# Designing a nanobody against an HPr family phosphocarrier protein

The target is an HPr family phosphocarrier protein from Nocardioides.

Target sequence: MTPKRSALGEPEPEPDEPGPSDQGGSASPTHASVTLTLINPTGLHARPAAQLATALGQLDAEVVVAANGRTADGASSLELLTLGTEQGSEITVSASGPDAQRAVDTARTLVEDGFGELEQDQPAT

Starting nanobody, numbered sequentially rather than by an antibody scheme: QVQLVQSGGGLVQAGGSLRLSCAASVRLSRLYMMGWYRQAPGKQRELVADINIRGKTYYADSGKGRFTISRDNAKNTVYLQMNRLKPEDTAVYYCHALLRDPFAEWAWGQGTQVTVSS

Backbone model:
Amino acid sequence: MTPKRSALGEPEPEPDEPGPSDQGGSASPTHASVTLTLINPTGLHARPAAQLATALGQLDAEVVVAANGRTADGASSLELLTLGTEQGSEITVSASGPDAQRAVDTARTLVEDGFGELEQDQPAT
Amino acid sequence: QVQLVQSGGGLVQAGGSLRLSCAASVRLSRLYMMGWYRQAPGKQRELVADINIRGKTYYADSGKGRFTISRDNAKNTVYLQMNRLKPEDTAVYYCHALLRDPFAEWAWGQGTQVTVSS
Repeated sequence: MTPKRSALGEPEPEPDEPGPSDQGGSASPTHASVTLTLINPTGLHARPAAQLATALGQLDAEVVVAANGRTADGASSLELLTLGTEQGSEITVSASGPDAQRAVDTARTLVEDGFGELEQDQPAT
Repeated sequence: QVQLVQSGGGLVQAGGSLRLSCAASVRLSRLYMMGWYRQAPGKQRELVADINIRGKTYYADSGKGRFTISRDNAKNTVYLQMNRLKPEDTAVYYCHALLRDPFAEWAWGQGTQVTVSS
């Protein structure tokens, strides 16, 4: 079953994955992608990068984060730092594997929370 | 470490309802999200539903329209209301949560069996 609408209109769906090893059949998506805008002051600086990499690295998915013309392994905080993002930067999170949807939802949640750096998350001292 | 204690579950006839509960050992404000995976024998686990720190919810297509996730911050508990249950919903349901600090690690509950007989 070659469902995915590929970028081709094609005949046999531009099958980037011809006759794939995954015969079948999961109801869950095995590929997912989301584009997010970083809203926290530091972007994917050391702590946000570590939080994202830790959360994604525990999932059964291969995750790539793209920004500024670069890509990073979503499970590597060091690679995420190399993306050079800041507040307002756009990142694209692409995941494949059994937890692909969970990975993009996780990334969305951390980004929308601003990795705990937003004013509403500031602890009262 | 956060601890997640599940309750609810059991045997129910098709068309029935169950409510699952998952109590956290920390305030829910310390968690990025909580929710449930489920796993039937011989299958990979699948995400069922979650609710994040801002109250946004996600539902997998398999339960959308039938399942509702909610939280009670005073009890540090998240609930999954499952209505119109089908035999295909039979699985072990695992609560899980993403801890906000220090490193955004996942924690899992002990699991609860849900069995839906036709």

None of these binders has been made or assayed, so every structure and binding effect is a prediction.

## The three binding loops

Trial 1. Is predicted binding preserved when the starting binder takes the swaps Y32S and F103V?

Result: No, it is greatly reduced. Binder Y32, in CDR1, lies against target T109, L110 and D113, while F103, in CDR3, grazes target A50, Q51 and T54. The variant cannot be placed reliably. Losing aromatic surface is a plausible cause, but either swap could be responsible. The start remains the incumbent, the best design so far.

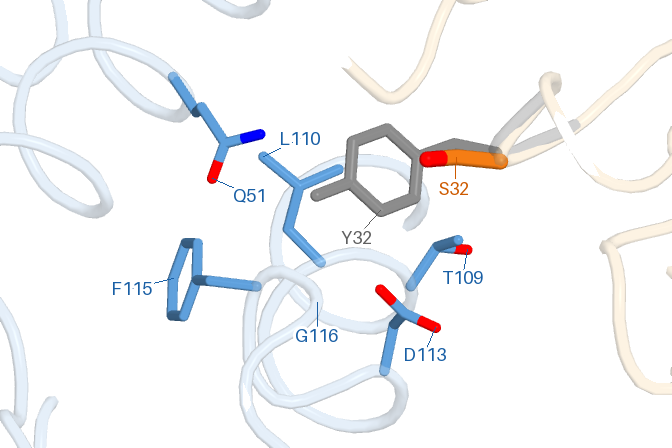
Y32S laid onto the earlier pose near target T109, L110 and D113, with the old side chain gray, the new one orange and target residues blue. Only one of the repeated predictions is pictured each time, with dashes for its possible hydrogen bonds; the discussion ignores those that don't recur across predictions.

Trial 2. Do G55D and P102A together hurt or help predicted binding?

Result: They help. Binder position 55, in CDR2, makes no lasting contact before or after. In CDR3, A102 brushes target Q51, where the proline had no regular partner. The binder repositions, gaining hydrogen bonds from its R54 to the target's E112 backbone and from its D101 backbone to target Q51. Removing proline may let the loop settle, though neither swap is isolated. Both enter the incumbent.

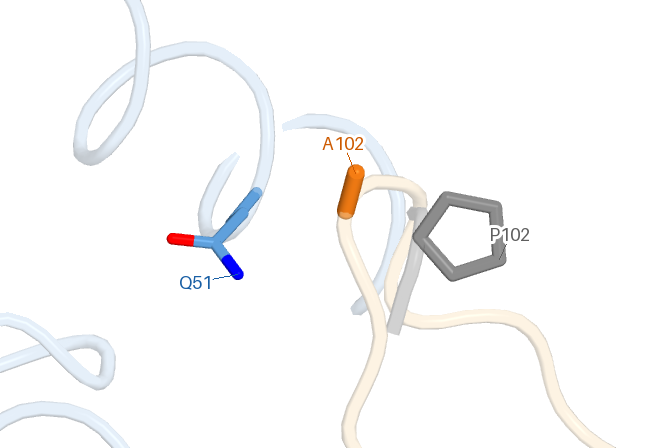
P102A beside target Q51, with the old binder laid onto the new pose.

Trial 3. Is the M33Y and Y58D variant a predicted gain or loss for binding?

Result: Seemingly a large loss. Binder M33, in CDR1, rests on target D105 and T106, and binder Y58, in CDR2, rests on target Q101. No dependable arrangement emerges for the variant. A rigid ring may not fit where flexible methionine does, or the new aspartate may be unwelcome near target D105.

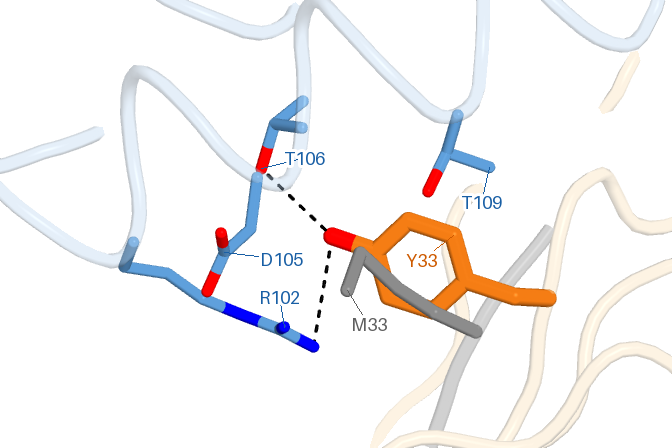
M33Y near target R102, D105, T106 and T109.

## Around target R102 and A55

Trial 4. Is D50K likely to harm binding?

Result: Yes, it is predicted to be very harmful. Binder D50, in CDR2, forms a salt bridge with target R102, despite sitting near the like-charged target D105. Lysine might seem a good partner for D105, yet the variant finds no trustworthy pose. The arginine appears to matter more, and reversing the charge would turn its attraction into repulsion.

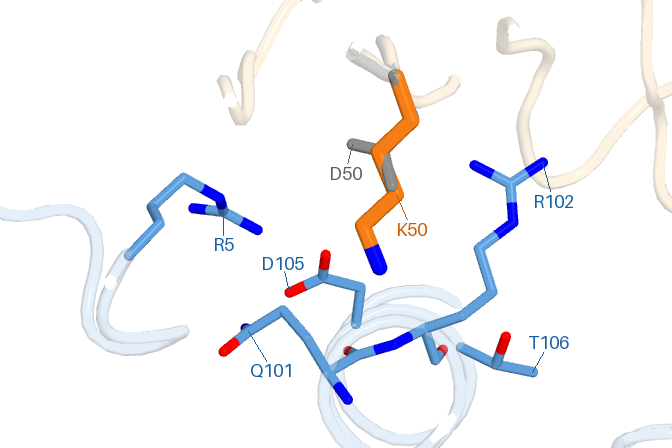
D50K laid onto the earlier pose near target R102 and D105.

Trial 5. Assume L98S and A104V are introduced into CDR3. Is binding predicted to drop?

Result: Yes, steeply. In the incumbent, binder L98 sits against target A55 and binder A104 against target Q51. The variant's placement is too uncertain to read. Serine gives up hydrophobic surface and valine adds a branch that could crowd the helix, so either may contribute.

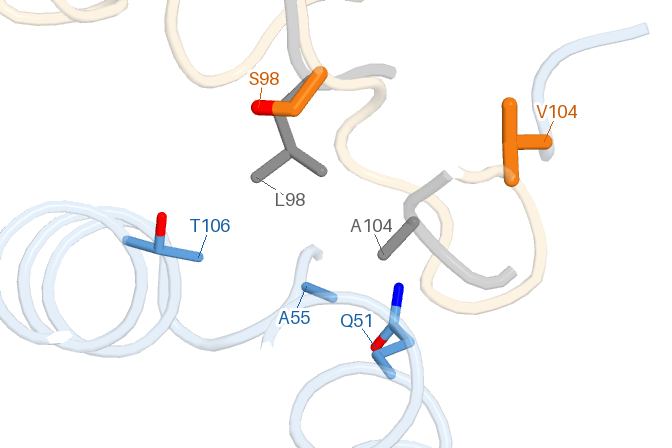
A104V and L98S laid onto the earlier pose near target Q51, A55 and T106.

Trial 6. Does predicted binding survive H96A and W106T, both in CDR3?

Result: No, it falls sharply. Binder H96 hydrogen-bonds to target R102. Binder W106 bonds to the target's A55 backbone and spreads over target Q58, L59, R102 and T106. No credible complex is found after the swaps. Small side chains probably cannot replace this mix of surface and hydrogen bonding, though the two effects cannot be separated.

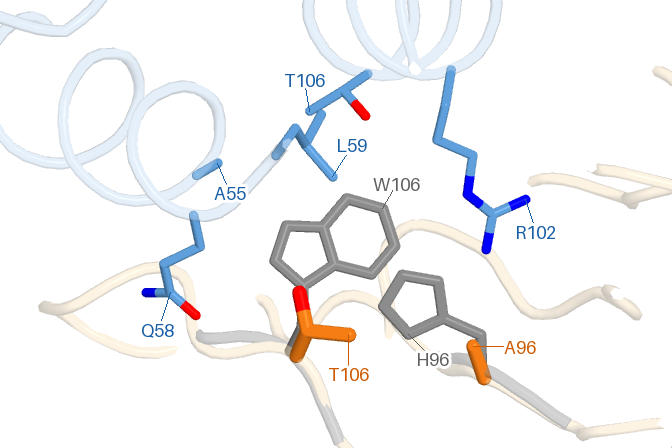
W106T and H96A laid onto the earlier pose near target A55, Q58, L59 and R102.

Trial 7. Does M33R hurt or help binding in the model?

Result: It hurts badly. Binder R33 exchanges methionine's fit against target D105 and T106 for a salt bridge with D105, but comes close to the positive target R102. The binder moves, its N52 switches from target T109 to D105, and the hydrogen bonds gained in trial 2 disappear. The new ion pair apparently cannot pay for the repulsion and displacement.

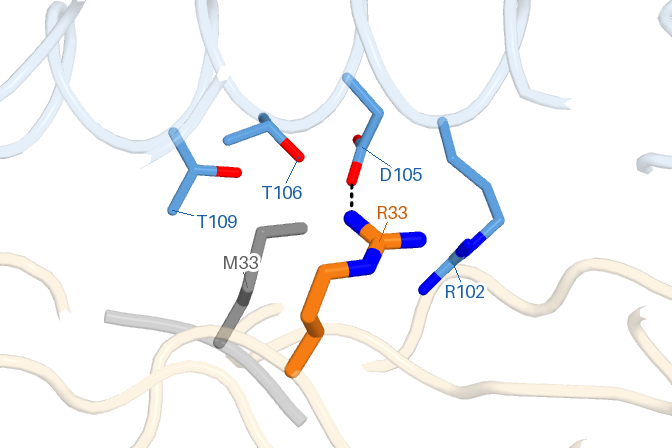
M33R among target R102, D105, T106 and T109.

Trial 8. Would you expect a gain or a loss from G35K with A104W?

Result: A large predicted loss. Binder G35, in CDR1, just reaches target R102, and binder A104 lies against target Q51. The variant has no well-defined position on the target. Both swaps add considerable bulk, and lysine would also bring positive charge toward R102, so crowding and repulsion are both candidates.

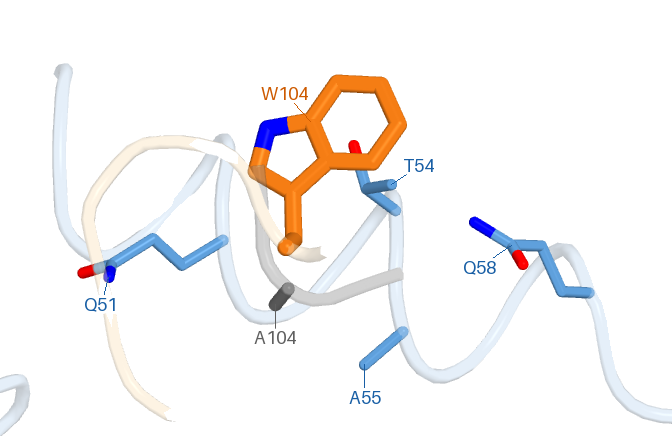
A104W laid onto the earlier pose near target Q51, T54, A55 and Q58.

Trial 9. Are Y58E and A104I likely to be harmful to binding?

Result: Yes, the predicted harm is severe. Binder E58 leaves the tyrosine's partner, target Q101, and meets the like-charged target D105. Binder I104 extends beyond target Q51 to T54 and A55, and its backbone bonds to target Q58. The binder shifts, losing the hydrogen bonds from trial 2 and the contact of its L47 with target R102. A broader local contact need not improve the whole interface.

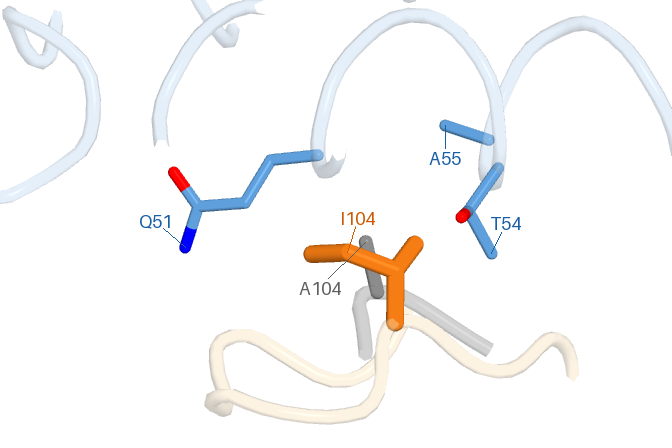
A104I near target Q51, T54 and A55, with the old binder laid onto the new pose.

## Toward target E112 and D113

Trial 10. Suppose R54Y is introduced into CDR2. Is binding predicted to drop?

Result: No, it is predicted to rise. Binder R54 hydrogen-bonds to the target's E112 backbone, whereas Y54 lies against E112 in an adjusted pose. The arginine makes no salt bridge despite its acidic neighbor, so a ring that covers surface may serve better than a charge. R54Y joins the incumbent.

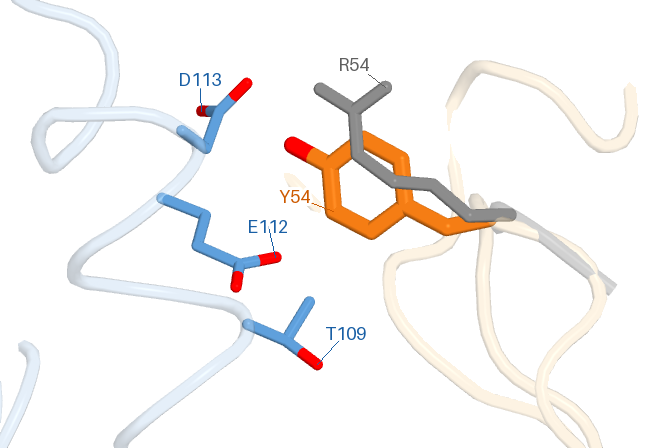
R54Y near target T109, E112 and D113, with the old binder laid onto the new pose.

Trial 11. Is predicted binding preserved with M34V and L99I?

Result: Preserved and improved. Binder position 34, in CDR1, only skims target R102 with either side chain, and position 99, in CDR3, has no consistent target partner. The contacts do not explain the gain, although these branched residues might support the loops from within. Both swaps are carried forward.

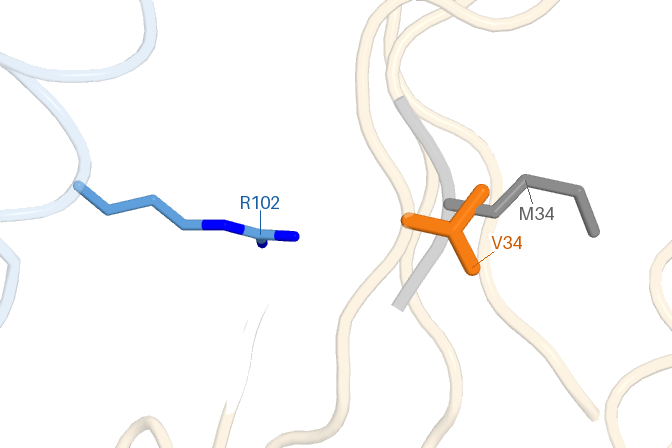
M34V near target R102.

Trial 12. Do R30W and R100Q hurt or help predicted binding?

Result: They hurt greatly. Binder position 30, in CDR1, stays without a lasting contact. In CDR3, the salt bridge from binder R100 to target D113 becomes a neutral hydrogen bond. The binder moves and loses the incumbent's hydrogen bonds from its Y37 to target R102 and from its Y54 to the target's D113 backbone. The missing ion pair is a reasonable suspect, but R30W may share the blame.

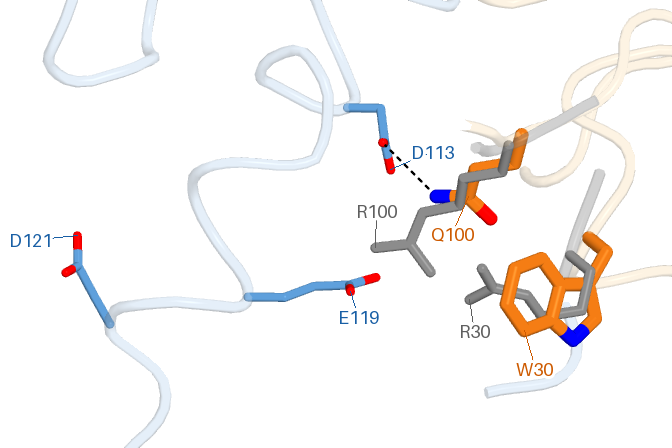
R100Q and R30W near target D113, E119 and D121.

## The helix faces at target Q51 and L110

Trial 13. Is Y32T with A104G a predicted gain or loss?

Result: Seemingly a loss. Binder T32 keeps the contact with target T109 but gives up L110 and D113, including tyrosine's hydrogen bond to D113. Binder G104 leaves target Q51 and forms backbone hydrogen bonds with target A55 and Q58. The bonds from binder Y37 and Y54 noted in trial 12 also go. The new backbone contacts apparently fail to make up the difference.

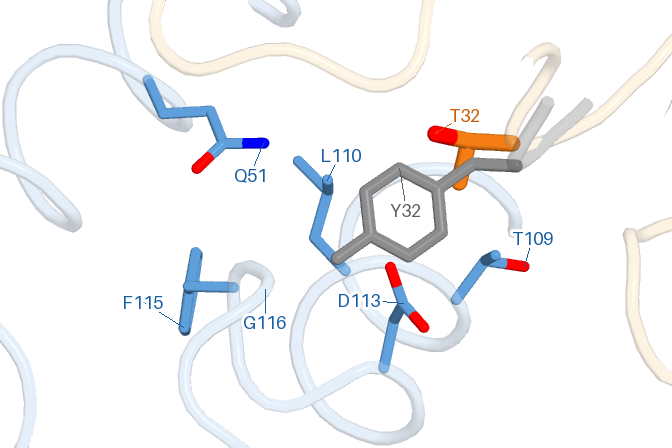
Y32T near target T109, L110 and D113.

Trial 14. Is A104S alone likely to harm binding?

Result: Yes, harm is predicted. Binder S104 still touches target Q51 and adds a hydrogen bond to it. The binder also shifts, and its framework R45 pairs with target D99. These added contacts do not explain the decline. Perhaps the hydroxyl costs more to remove from water than it earns, and alanine simply fits this spot better.

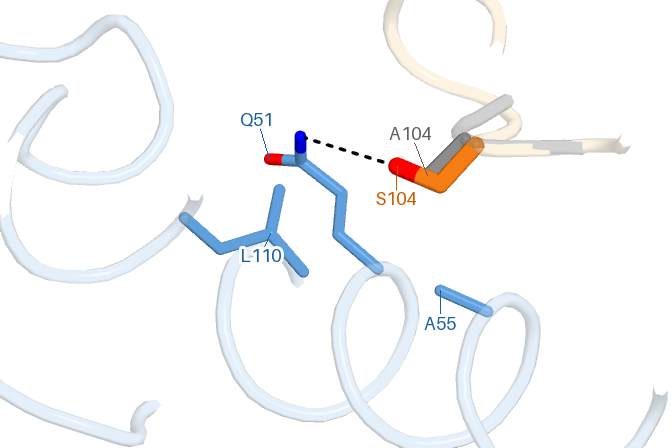
A104S near target Q51, A55 and L110.

Trial 15. Assume Y32I and R100L are introduced. Is binding predicted to drop?

Result: Yes, by a wide margin. Binder I32 still meets target T109 and L110, and binder L100 finds target Q51, L110 and F115. Neither engages target D113 as the old residues did, and binder Y54 loses its bond to that residue's backbone as the pose changes. Hydrophobic contact seems a poor substitute for polar partners around this aspartate.

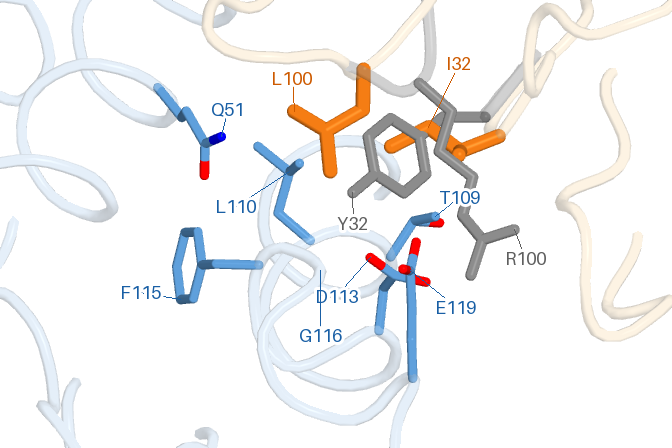
Y32I and R100L near target Q51, L110, D113 and F115.

## The edges of the interface

Trial 16. Does the R30T variant preserve predicted binding?

Result: No, it is much reduced. Neither side chain at binder position 30 holds a target contact, yet the hydrogen bonds from binder Y37 to target R102 and from binder Y54 to the target's D113 backbone vanish. Direct contacts offer no explanation. R30 might shape CDR1 or attract the target's acidic tail from a distance, which would also fit trial 12.

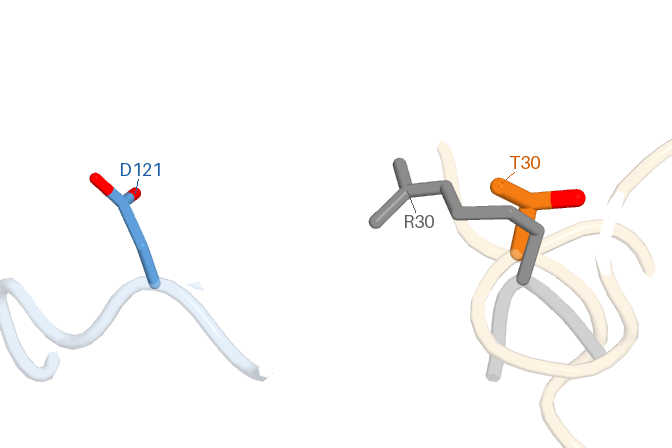
R30T with target D121.

Trial 17. Does Y32F hurt or help the computed binding?

Result: It hurts. Binder F32 covers target T109, L110 and D113 as tyrosine does, but has no hydroxyl to bond with D113. The binder shifts, and the same bonds from its Y37 and Y54 are lost. Because this swap stands alone, it suggests that the hydroxyl contributes something the ring cannot.

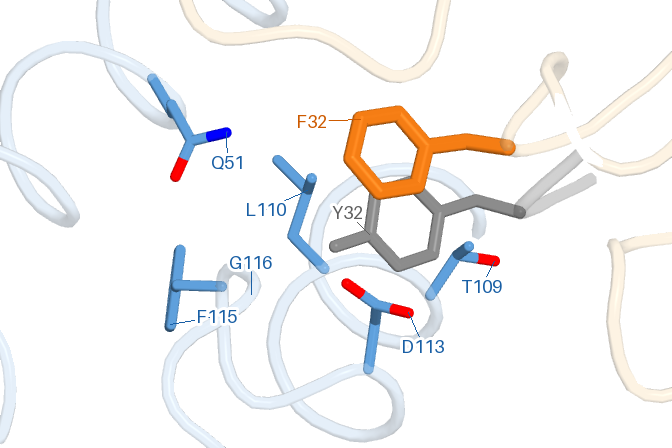
Y32F near target T109, L110 and D113.

Trial 18. Would you call I53Y with E105L a gain or a loss?

Result: A predicted loss. In CDR2, binder I53 brushes target T109, while Y53 keeps no regular contact. In CDR3, binder position 105 grazes target T54 and Q58 with either side chain. The binder repositions, again without those Y37 and Y54 bonds, and its D50 nears the like-charged target D105. The cost may be indirect and cannot be assigned to one swap.

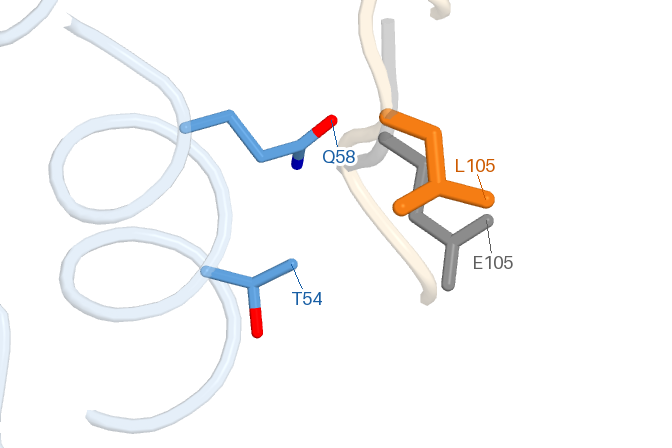
E105L near target T54 and Q58.

## What this target wants

The best design is the incumbent from trial 11, carrying M34V, R54Y, G55D, L99I and P102A. It is predicted to bind far better than the start, with a confidently modelled interface.

Final sequence: QVQLVQSGGGLVQAGGSLRLSCAASVRLSRLYMVGWYRQAPGKQRELVADINIYDKTYYADSGKGRFTISRDNAKNTVYLQMNRLKPEDTAVYYCHALIRDAFAEWAWGQGTQVTVSS

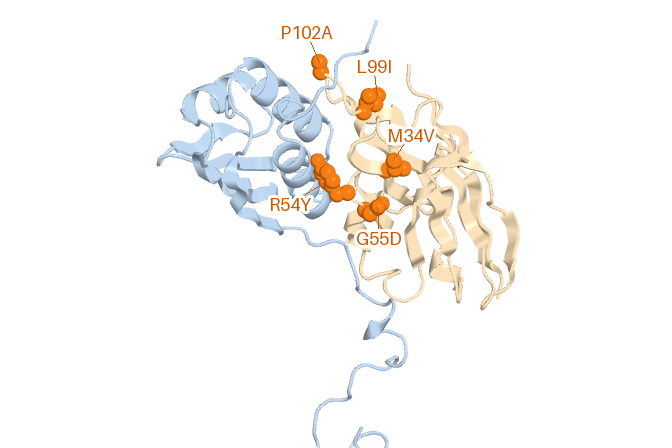
The whole final complex, with the target pale blue, the binder pale orange and side chains that differ from the start as orange spheres.

Around target R102, the predictions favor an acid at binder position 50, hydrogen-bonding partners in binder Y37 and H96, and nonpolar cover from binder L47. They disfavor new positive charge nearby, even when it reaches target D105. Binder M33 and Y58 are best left neutral, resting on target D105 and T106 and on target Q101, respectively.

Around target D113, they favor both the ring and the hydroxyl of binder Y32, along with the positive charge of binder R100. Tyrosine is preferred to arginine at binder position 54, beside target E112, which binder K56 pairs with in the final model.

Along target Q51 to L59, they favor a small, nonpolar alanine at binder position 104. Hydrophobic L98 and broad W106 also look worth keeping in the binder, although each was changed only alongside another residue.

Finally, the predictions favor retaining binder R30 and the paired swaps G55D with P102A and M34V with L99I, despite their scant direct contact. Avoid judging a swap by one new bond, since here such bonds often come with a displaced binder and weaker predicted binding.